Side-chain changes in a minibinder against a Megasphaera TPR repeat protein

Target, a TPR repeat protein from Megasphaera (possibly a single domain of it): MDRSEQTKKNQAINLYTWGLELLSDGGHVRDADKVGWMLIENAATQGDRDAQNYLGDAYFYSYKKDEKAAFWYTKAAEQGLPEALAMLGMLYLLGRGVTRDYIKARQYFEQALQDNEVNVEAAVAQYWLGQMYKEGIGVPKDSEKGEKLIYLAAINGYAPRGK

Starting binder, 83 residues: MSEEEGLNILQALFKQGVKRLLKIKKEHKKNGTSIEELRRELEAVGAKLEADLEAVKAESDAKRQDVDDQMAFFKDIIEALLE

The two are predicted to dock like this:
């Protein structure tokens, strides 16, 4: 990465960080929140993967707009962010915001976990890949491996209803 | 002026401009000025920023595009604050 590219990358990080500061300020929430959100959107458009993941989470959890969530998670996942890879894998597994695709779901979960199966940031990947192994969905069935992954996800704080 | 120094100046001026927009909007709420007066004040900040960035545009085509992109975004922020 040349100096120009690194400088532009740093500008996107600074916009994202400042956007978070405006959103967290408890003062005059409406105007600061509008600008904070606009800064995060601009940072995400410039390629900041943390900003992209932030938008994915906002659309998924707050606005309940699965297609927009998938769009931004895809951008962050293309940059290797484990949290986004895990969420995108879940969206493909469940067919939310994208056409269901078990092969893509497995690939994204495996990428999220590649170097650290106990990675807390990818506990979502542990749980859902574990379910895939437990039921033989998109992978040959392996109940022991599935239950181990589900257990690790629970230790890492992700245990959805029906544990 | 190095490319890195030019981009840092661009970012600093943009941040300063956005802080001025938010201050003007806060005073508008306090003073009850008209929406037309608010628009004039916010757009004056945009014009000042654009004037300050003119030397940056002249340095290279890449910096010209960055300045144009930042001014477009700054104007979007102005319009958002007028709603």
């Amino acid at each position: 990465m040349d100096r120009s590219e690194q400088t532009k990358k740093n500008q996107a990080i600074n916009l994202y960080t400042w956007g978070l500061e405006l959103l967290s300020d408890g003062g005059h929430v409406r105007d600061a929140d509008k600008v904070g959100w606009m800064l995060i959107e601009n940072a995400a458009t410039q390629g900041d993967r943390d900003a992209q993941n932030y938008l994915g989470d906002a659309y998924f959890y707050s606005y309940k707009k699965d297609e927009k969530a998938a769009f931004w998670y895809t951008k962050a996942a293309e940059q290797g962010l484990p949290e986004a890879l895990a969420m995108l894998g879940m969206l493909y597994l469940l067919g939310r915001g994208v056409t269901r695709d078990y092969i893509k779901a497995r690939q994204y979960f495996e990428q999220a976990l590649q170097d650290n199966e106990v990675n807390v940031e990818a506990a979502v990947a542990q749980y859902w890949l574990g379910q895939m192994y437990k039921e033989g969905i998109g992978v040959p069935k392996d109940s022991e491996k599935g239950e181990k992954l589900i257990y690790l996800a629970a230790i890492n704080g992700y245990a959805p209803r029906g544990k | 002026m190095s490319e890195e120094e030019g981009l840092n100046i661009l970012q600093a001026l943009f941040k300063q401009g956005v802080k001025r927009l938010l201050k003007i909007k806060k005073e508008h709420k306090k003073n009850g000025t008209s929406i037309e007066e608010l628009r004039r004040e916010l757009e004056a900040v945009g014009a000042k920023l654009e004037a300050d960035l003119e030397a940056v545009k002249a340095e290279s085509d890449a910096k010209r595009q960055d300045v144009d992109d930042q001014m477009a975004f700054f104007k979007d922020i102005i319009e958002a604050l007028l709603e």

The site was a helical surface of the target. In the starting design, binder helix 1 lay along target T7, Q11, N14, W18 and D31, while helix 3 met target D31, K34, M38, L39 and N42. All structures and binding effects described here were computed rather than measured. Each mutant carried one change to the incumbent, the best design up to that point, and was compared with it.

In this binder, Q11F was predicted to boost binding greatly. The original glutamine, on helix 1, had touched target Q11 and hydrogen-bonded to target N14. Phenylalanine gave up that bond but lay against target N14, L15 and W18. On helix 3, binder I77 gained target L39 and binder L81 gained target V35, although binder L7 and A80 lost contacts. Covering a leucine and a tryptophan with a nonpolar ring was probably worth more than an exposed hydrogen bond. This mutant became the incumbent.

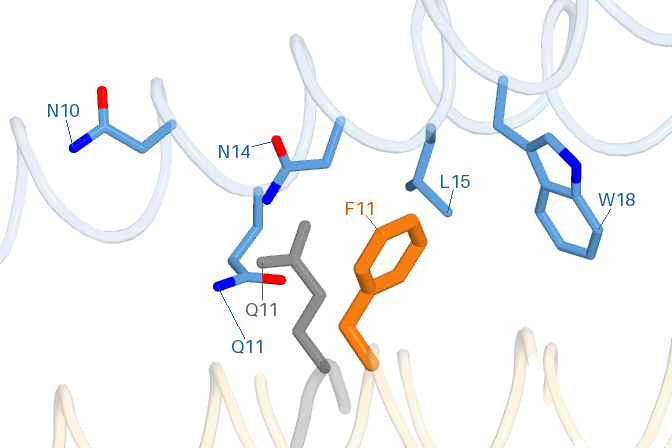
Q11F beside target N10, Q11, N14, L15 and W18, with the old side chain in gray, the new one in orange and target residues in blue. Here and below, any dashes link polar atoms that lie close in one sampled model; the discussion ignores those that don't recur across predictions.

With F73L, the modelled binder held the target far less firmly. F73, on helix 3, had spanned target M38, L39 and N42, whereas leucine reached only N42. The recently gained contacts of binder I77 and L81 also disappeared, though some others formed. Leucine is hydrophobic too, so the likely problem was that it was too small to cover the patch.

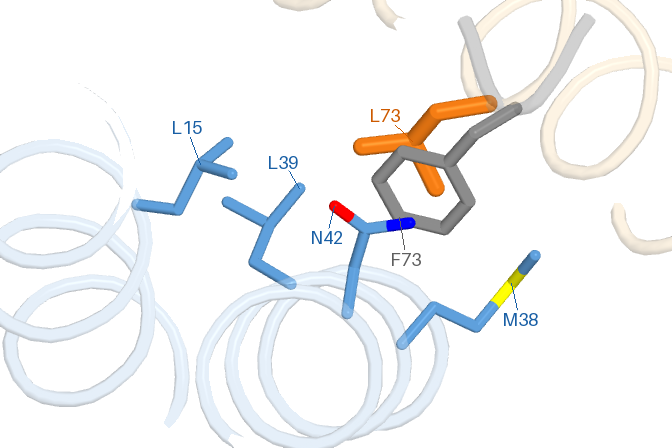
F73L with target L15, M38, L39 and N42.

For K19E, the prediction was essentially no change from the incumbent. The lysine on helix 1 had only grazed target W18. Glutamate rested against that tryptophan and hydrogen-bonded to it, and binder K15 formed a salt bridge with target E21. Such polar contacts may have done little more than repay the cost of displacing water. K19 was kept.

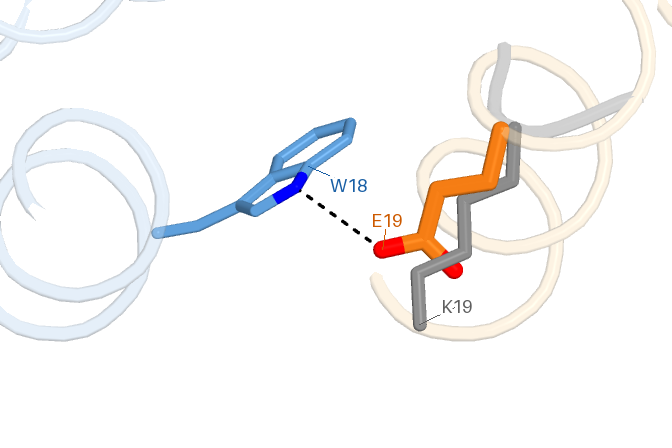
K19E with target W18.

Next to the incumbent, the V18A mutant was predicted to bind far worse. Binder V18, on helix 1, had sat against target W18. The alanine version could not be placed reliably on the target, so its contacts were unknown. Removing valine's branches plausibly left the tryptophan without an important nonpolar partner.

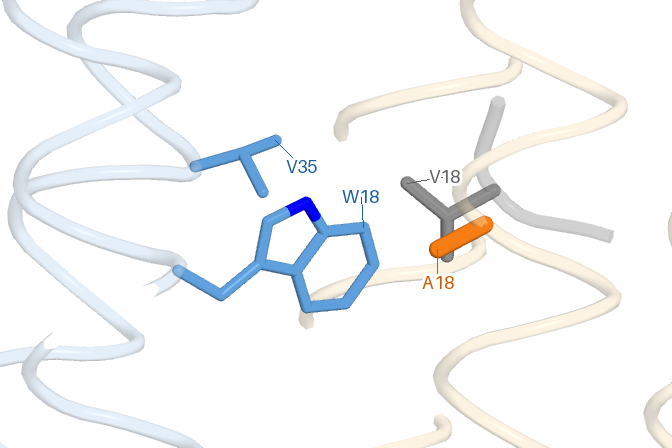
V18A with target W18 and V35.

Once F11L was made, the binder was expected to grip the target more loosely than the incumbent did. Of the ring's partners, target N14, L15 and W18, leucine retained only N14. A new contact between binder A80 and target M38 did not make up the difference. Position 11 seemed to need the reach and flat face of a ring as well as hydrophobicity.

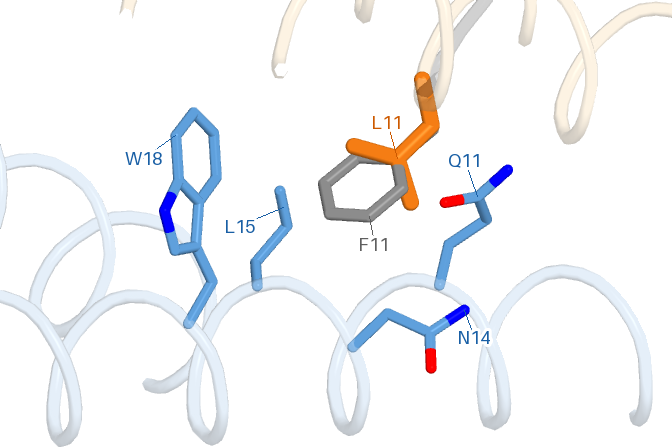
F11L with target Q11, N14, L15 and W18.

According to the model, R64Q likely had no effect on binding. Arginine at this helix 3 position had hydrogen-bonded to target S4, and glutamine did the same. A serine hydroxyl can pair with either group, which suggested that the positive charge was dispensable. The incumbent kept R64.

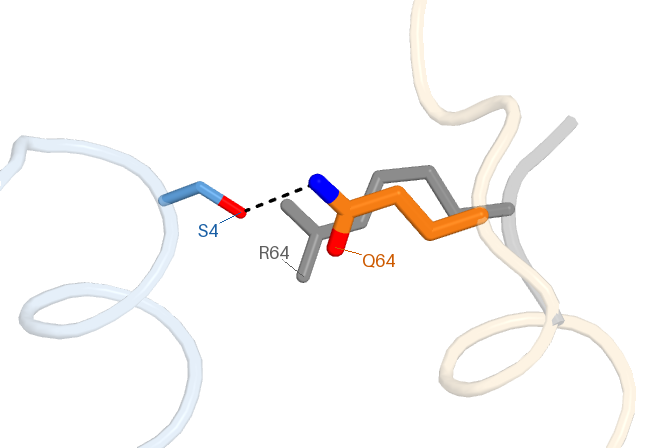
R64Q with target S4.

In this binder, F73E sharply reduced predicted binding. The ring that had covered target M38, L39 and N42 was gone, and the model found no dependable arrangement for the complex. In the earlier pose, a carboxylate would have faced methionine and leucine, which cannot replace the water around a charge. That mismatch, added to the loss of the ring, was the probable cause.

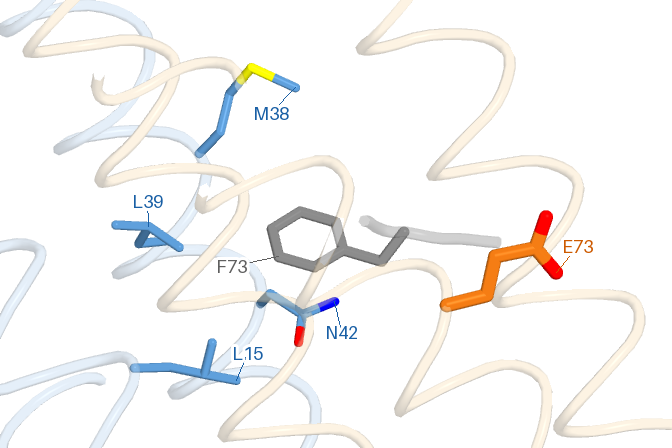
F73E laid onto the earlier design's pose, with target L15, M38, L39 and N42.

With E4D, the binder was computed to hold the target about as firmly. Near the start of helix 1, glutamate had touched target T7. Aspartate kept that contact and added a hydrogen bond to T7 and a salt bridge with target R3. Binder L7 also reached T7, while binder I77 lost target L39. Polar pairs at this end of the interface apparently brought little net gain, and E4 stayed.

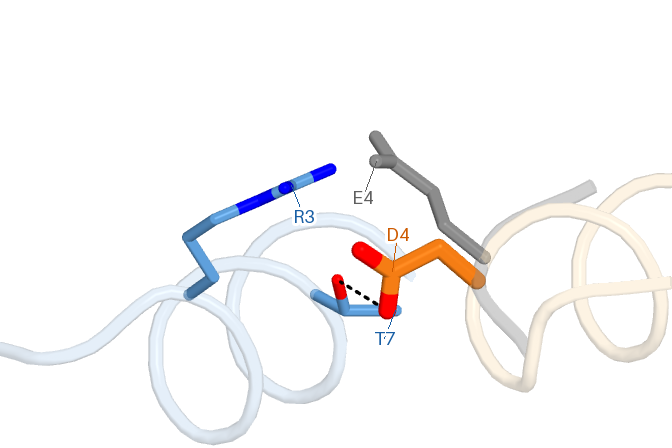
E4D with target R3 and T7.

For F11I, the model showed a large step down from the incumbent. Isoleucine touched only target Q11, losing the ring's contacts with target N14, L15 and W18. Its bulk branches close to the backbone, which probably made it even less able than leucine to reach across that surface.

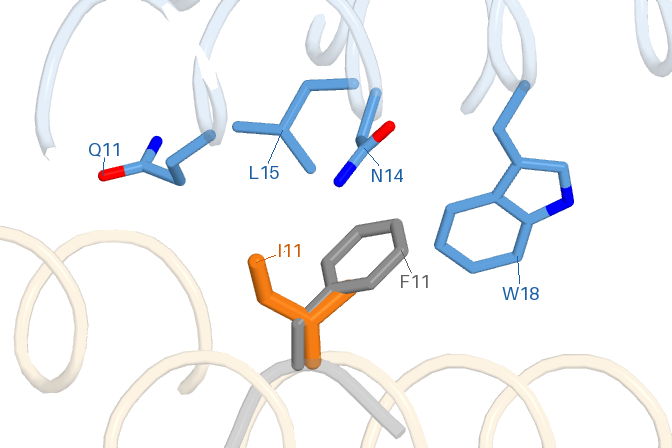
F11I with target Q11, N14, L15 and W18.

Compared with the incumbent, the L10M mutant was predicted to bind better. Neither leucine nor methionine at this helix 1 position made a lasting contact with the target. Nearby, binder E3 and L7 gained target S4, and binder E4 gained target R3. Meanwhile binder F11 and F14 lost target W18, and binder I77 lost target V35. Methionine may have altered how the helix was seated, but the contacts did not clearly explain the gain. This mutant, carrying both Q11F and L10M, became the incumbent.

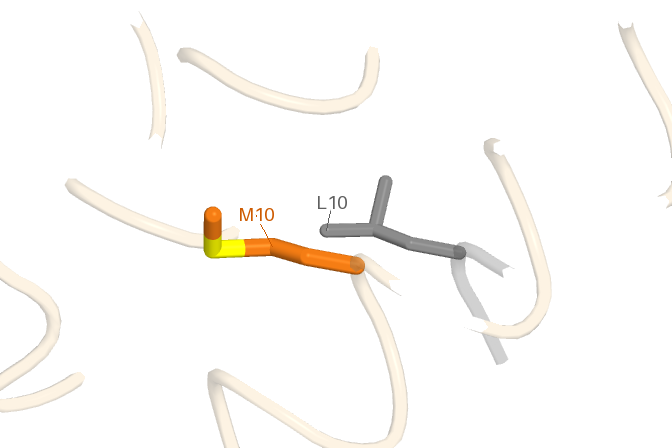
L10M, with no target residue near enough to be drawn.

Once K75N was made, the predicted grip was about as tight as the incumbent's. Neither side chain at this helix 3 position engaged the target consistently, so removing the charge presumably left the interface undisturbed. The change was not carried forward.

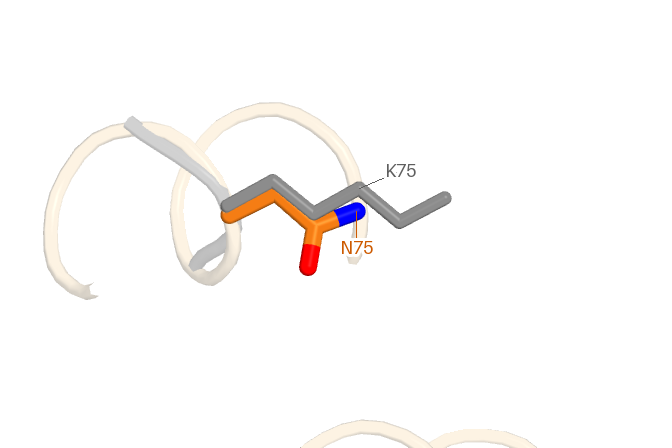
K75N, with no target residue within drawing range.

By the model's account, F73M likely diminished binding. Methionine kept target N42 and reached target L15, but gave up target M38 and L39. Contacts shifted on helix 1 as well: binder F11, F14 and L22 gained partners, while binder E4 and L7 lost some. The setback was smaller than with leucine or glutamate, perhaps because a long, flexible, nonpolar chain could partly stand in for the ring.

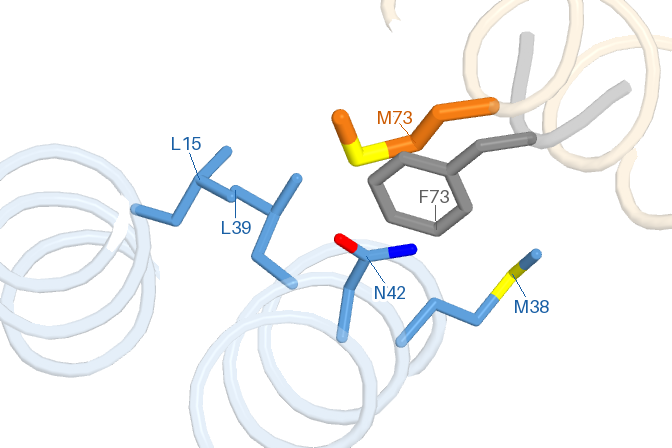
F73M with target L15, M38, L39 and N42.

In this binder, F11G was computed to reduce binding severely. In the incumbent, F11 lay against target Q11, N14 and L15, whereas glycine only brushed target I13. Binder F14 regained target W18, but the start of helix 1 lost its contacts with target R3 and S4. Glycine left no side chain to cover the surface and may also have loosened the helix.

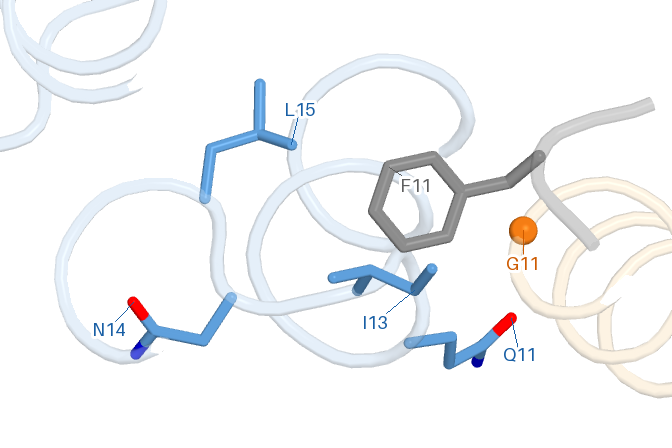
F11G with target Q11, I13, N14 and L15.

With A80W, the modelled binder held the target less firmly. A80, near the end of helix 3, had touched target M38 and made a backbone hydrogen bond to target K34. Tryptophan contacted both residues, but the hydrogen bond was lost. Its bulk may have prevented the close approach that alanine allowed.

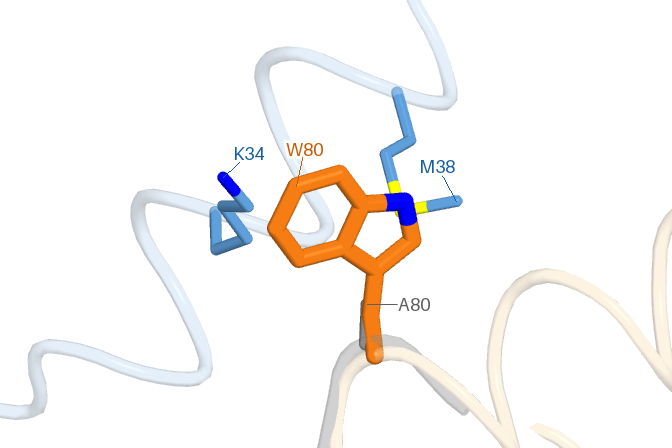
A80W with target K34 and M38.

For K15E, the predicted result was a steep decline from the incumbent. Binder K15, on helix 1, had hydrogen-bonded to target N14 and lain against target W18. Glutamate kept only the W18 contact, and the salt bridge from binder K29 to target D31 was also lost. The charge reversal may have mattered most: lysine suits the electron-rich face of a tryptophan, and an acid could have been repelled by target E21, which K15 had reached in the K19E mutant.

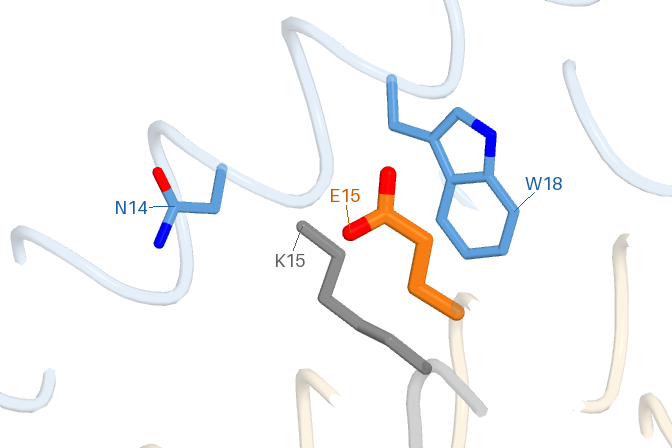
K15E with target N14 and W18.

Next to the incumbent, the L7R mutant bound worse in the model. L7, on helix 1, had rested against target S4, T7 and K8, with a backbone hydrogen bond to target Q11. Arginine kept that bond and touched target T7, K8 and Q11, but brought its positive charge close to that of K8. Binder E3 and E4 also lost target S4 and R3, among other shifts. Repulsion from the lysine was a likely cause.

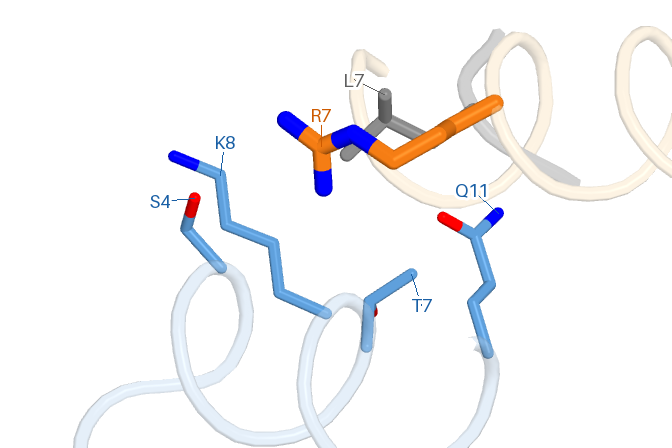
L7R with target S4, T7, K8 and Q11.

Once F11Y was made, the binder was expected to grip about as tightly as the incumbent. Tyrosine met target Q11, N14 and L15 just as phenylalanine had, supporting the idea that the ring was what counted. Binder E3 gained a hydrogen bond to target S4, and binder K15 lost its bond to target N14. That bond alone was therefore unlikely to explain the K15E result. F11 was retained.

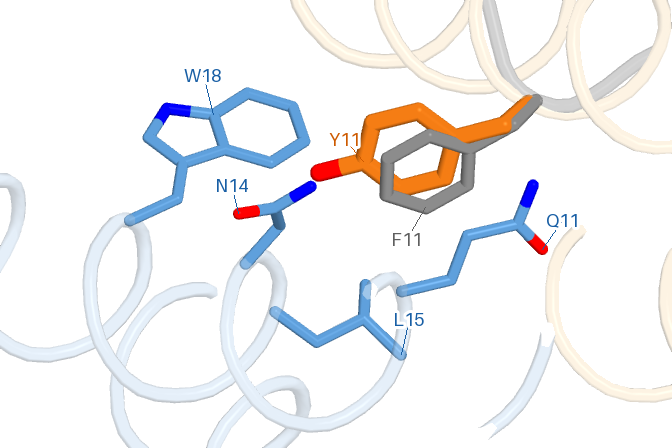
F11Y with target Q11, N14, L15 and W18.

From what the model showed, A80E likely diminished binding a great deal. Glutamate touched target K34 and formed a salt bridge with it, but lost alanine's backbone hydrogen bond to K34 and its contact with target M38. Helix 1 gained some contacts while losing those with target R3 and S4. As with tryptophan, a larger side chain seemed to spoil a close fit, and a charge beside the methionine may have added to the cost.

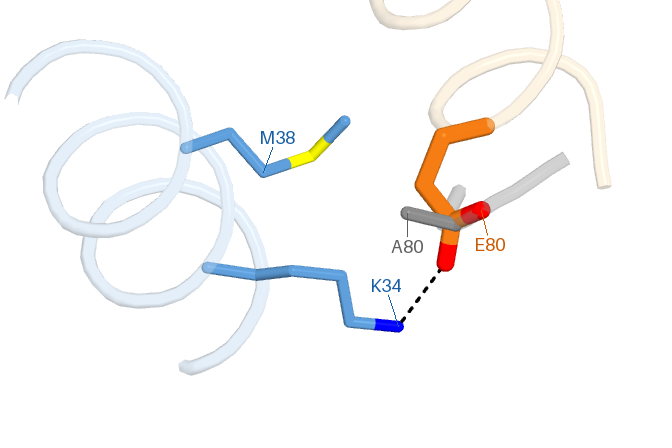
A80E with target K34 and M38.

The best design overall carried Q11F and L10M. Its predicted binding was far better than that of the starting design, and its interface was modelled with confidence.

Final binder: MSEEEGLNIMFALFKQGVKRLLKIKKEHKKNGTSIEELRRELEAVGAKLEADLEAVKAESDAKRQDVDDQMAFFKDIIEALLE

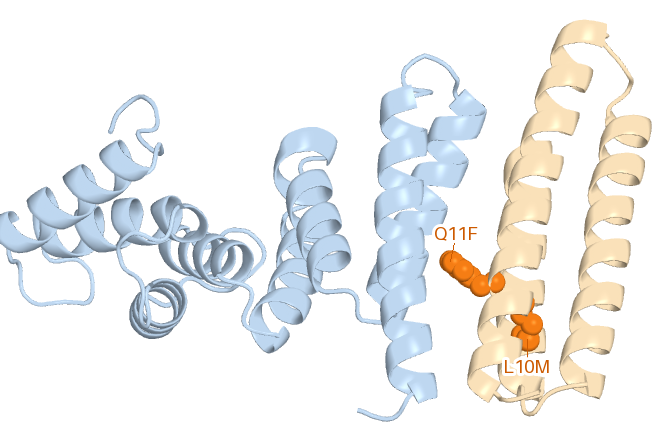
The final complex, with the target in pale blue, the binder in pale orange and the side chains that differ from the start as orange spheres.

The predictions favored an aromatic ring on each of the binder's contacting helices. Position 11 did best with phenylalanine or tyrosine against target Q11, N14 and L15, and position 73 with phenylalanine across target M38, L39 and N42. Target W18 was better served by valine than alanine at binder position 18, and by lysine than glutamate at position 15. Leucine suited position 7 beside target K8, and the small alanine suited position 80 beside target K34 and M38. Methionine was preferred at position 10, apparently for an indirect reason. Binder L22, K25, K29 and L81 around target D31, I77 against target M38, and D66 paired with target K8 also formed part of the final interface, but were never varied.

The predictions argued against nonaromatic residues at positions 11 and 73, trimming position 18, enlarging position 80, placing an acid at position 15, 73 or 80, and putting a positive charge next to target K8. The polar changes tried at positions 4, 19, 64 and 75 were tolerated without benefit. Overall, the model favored well-fitted nonpolar contact on this target over additional hydrogen bonds or salt bridges.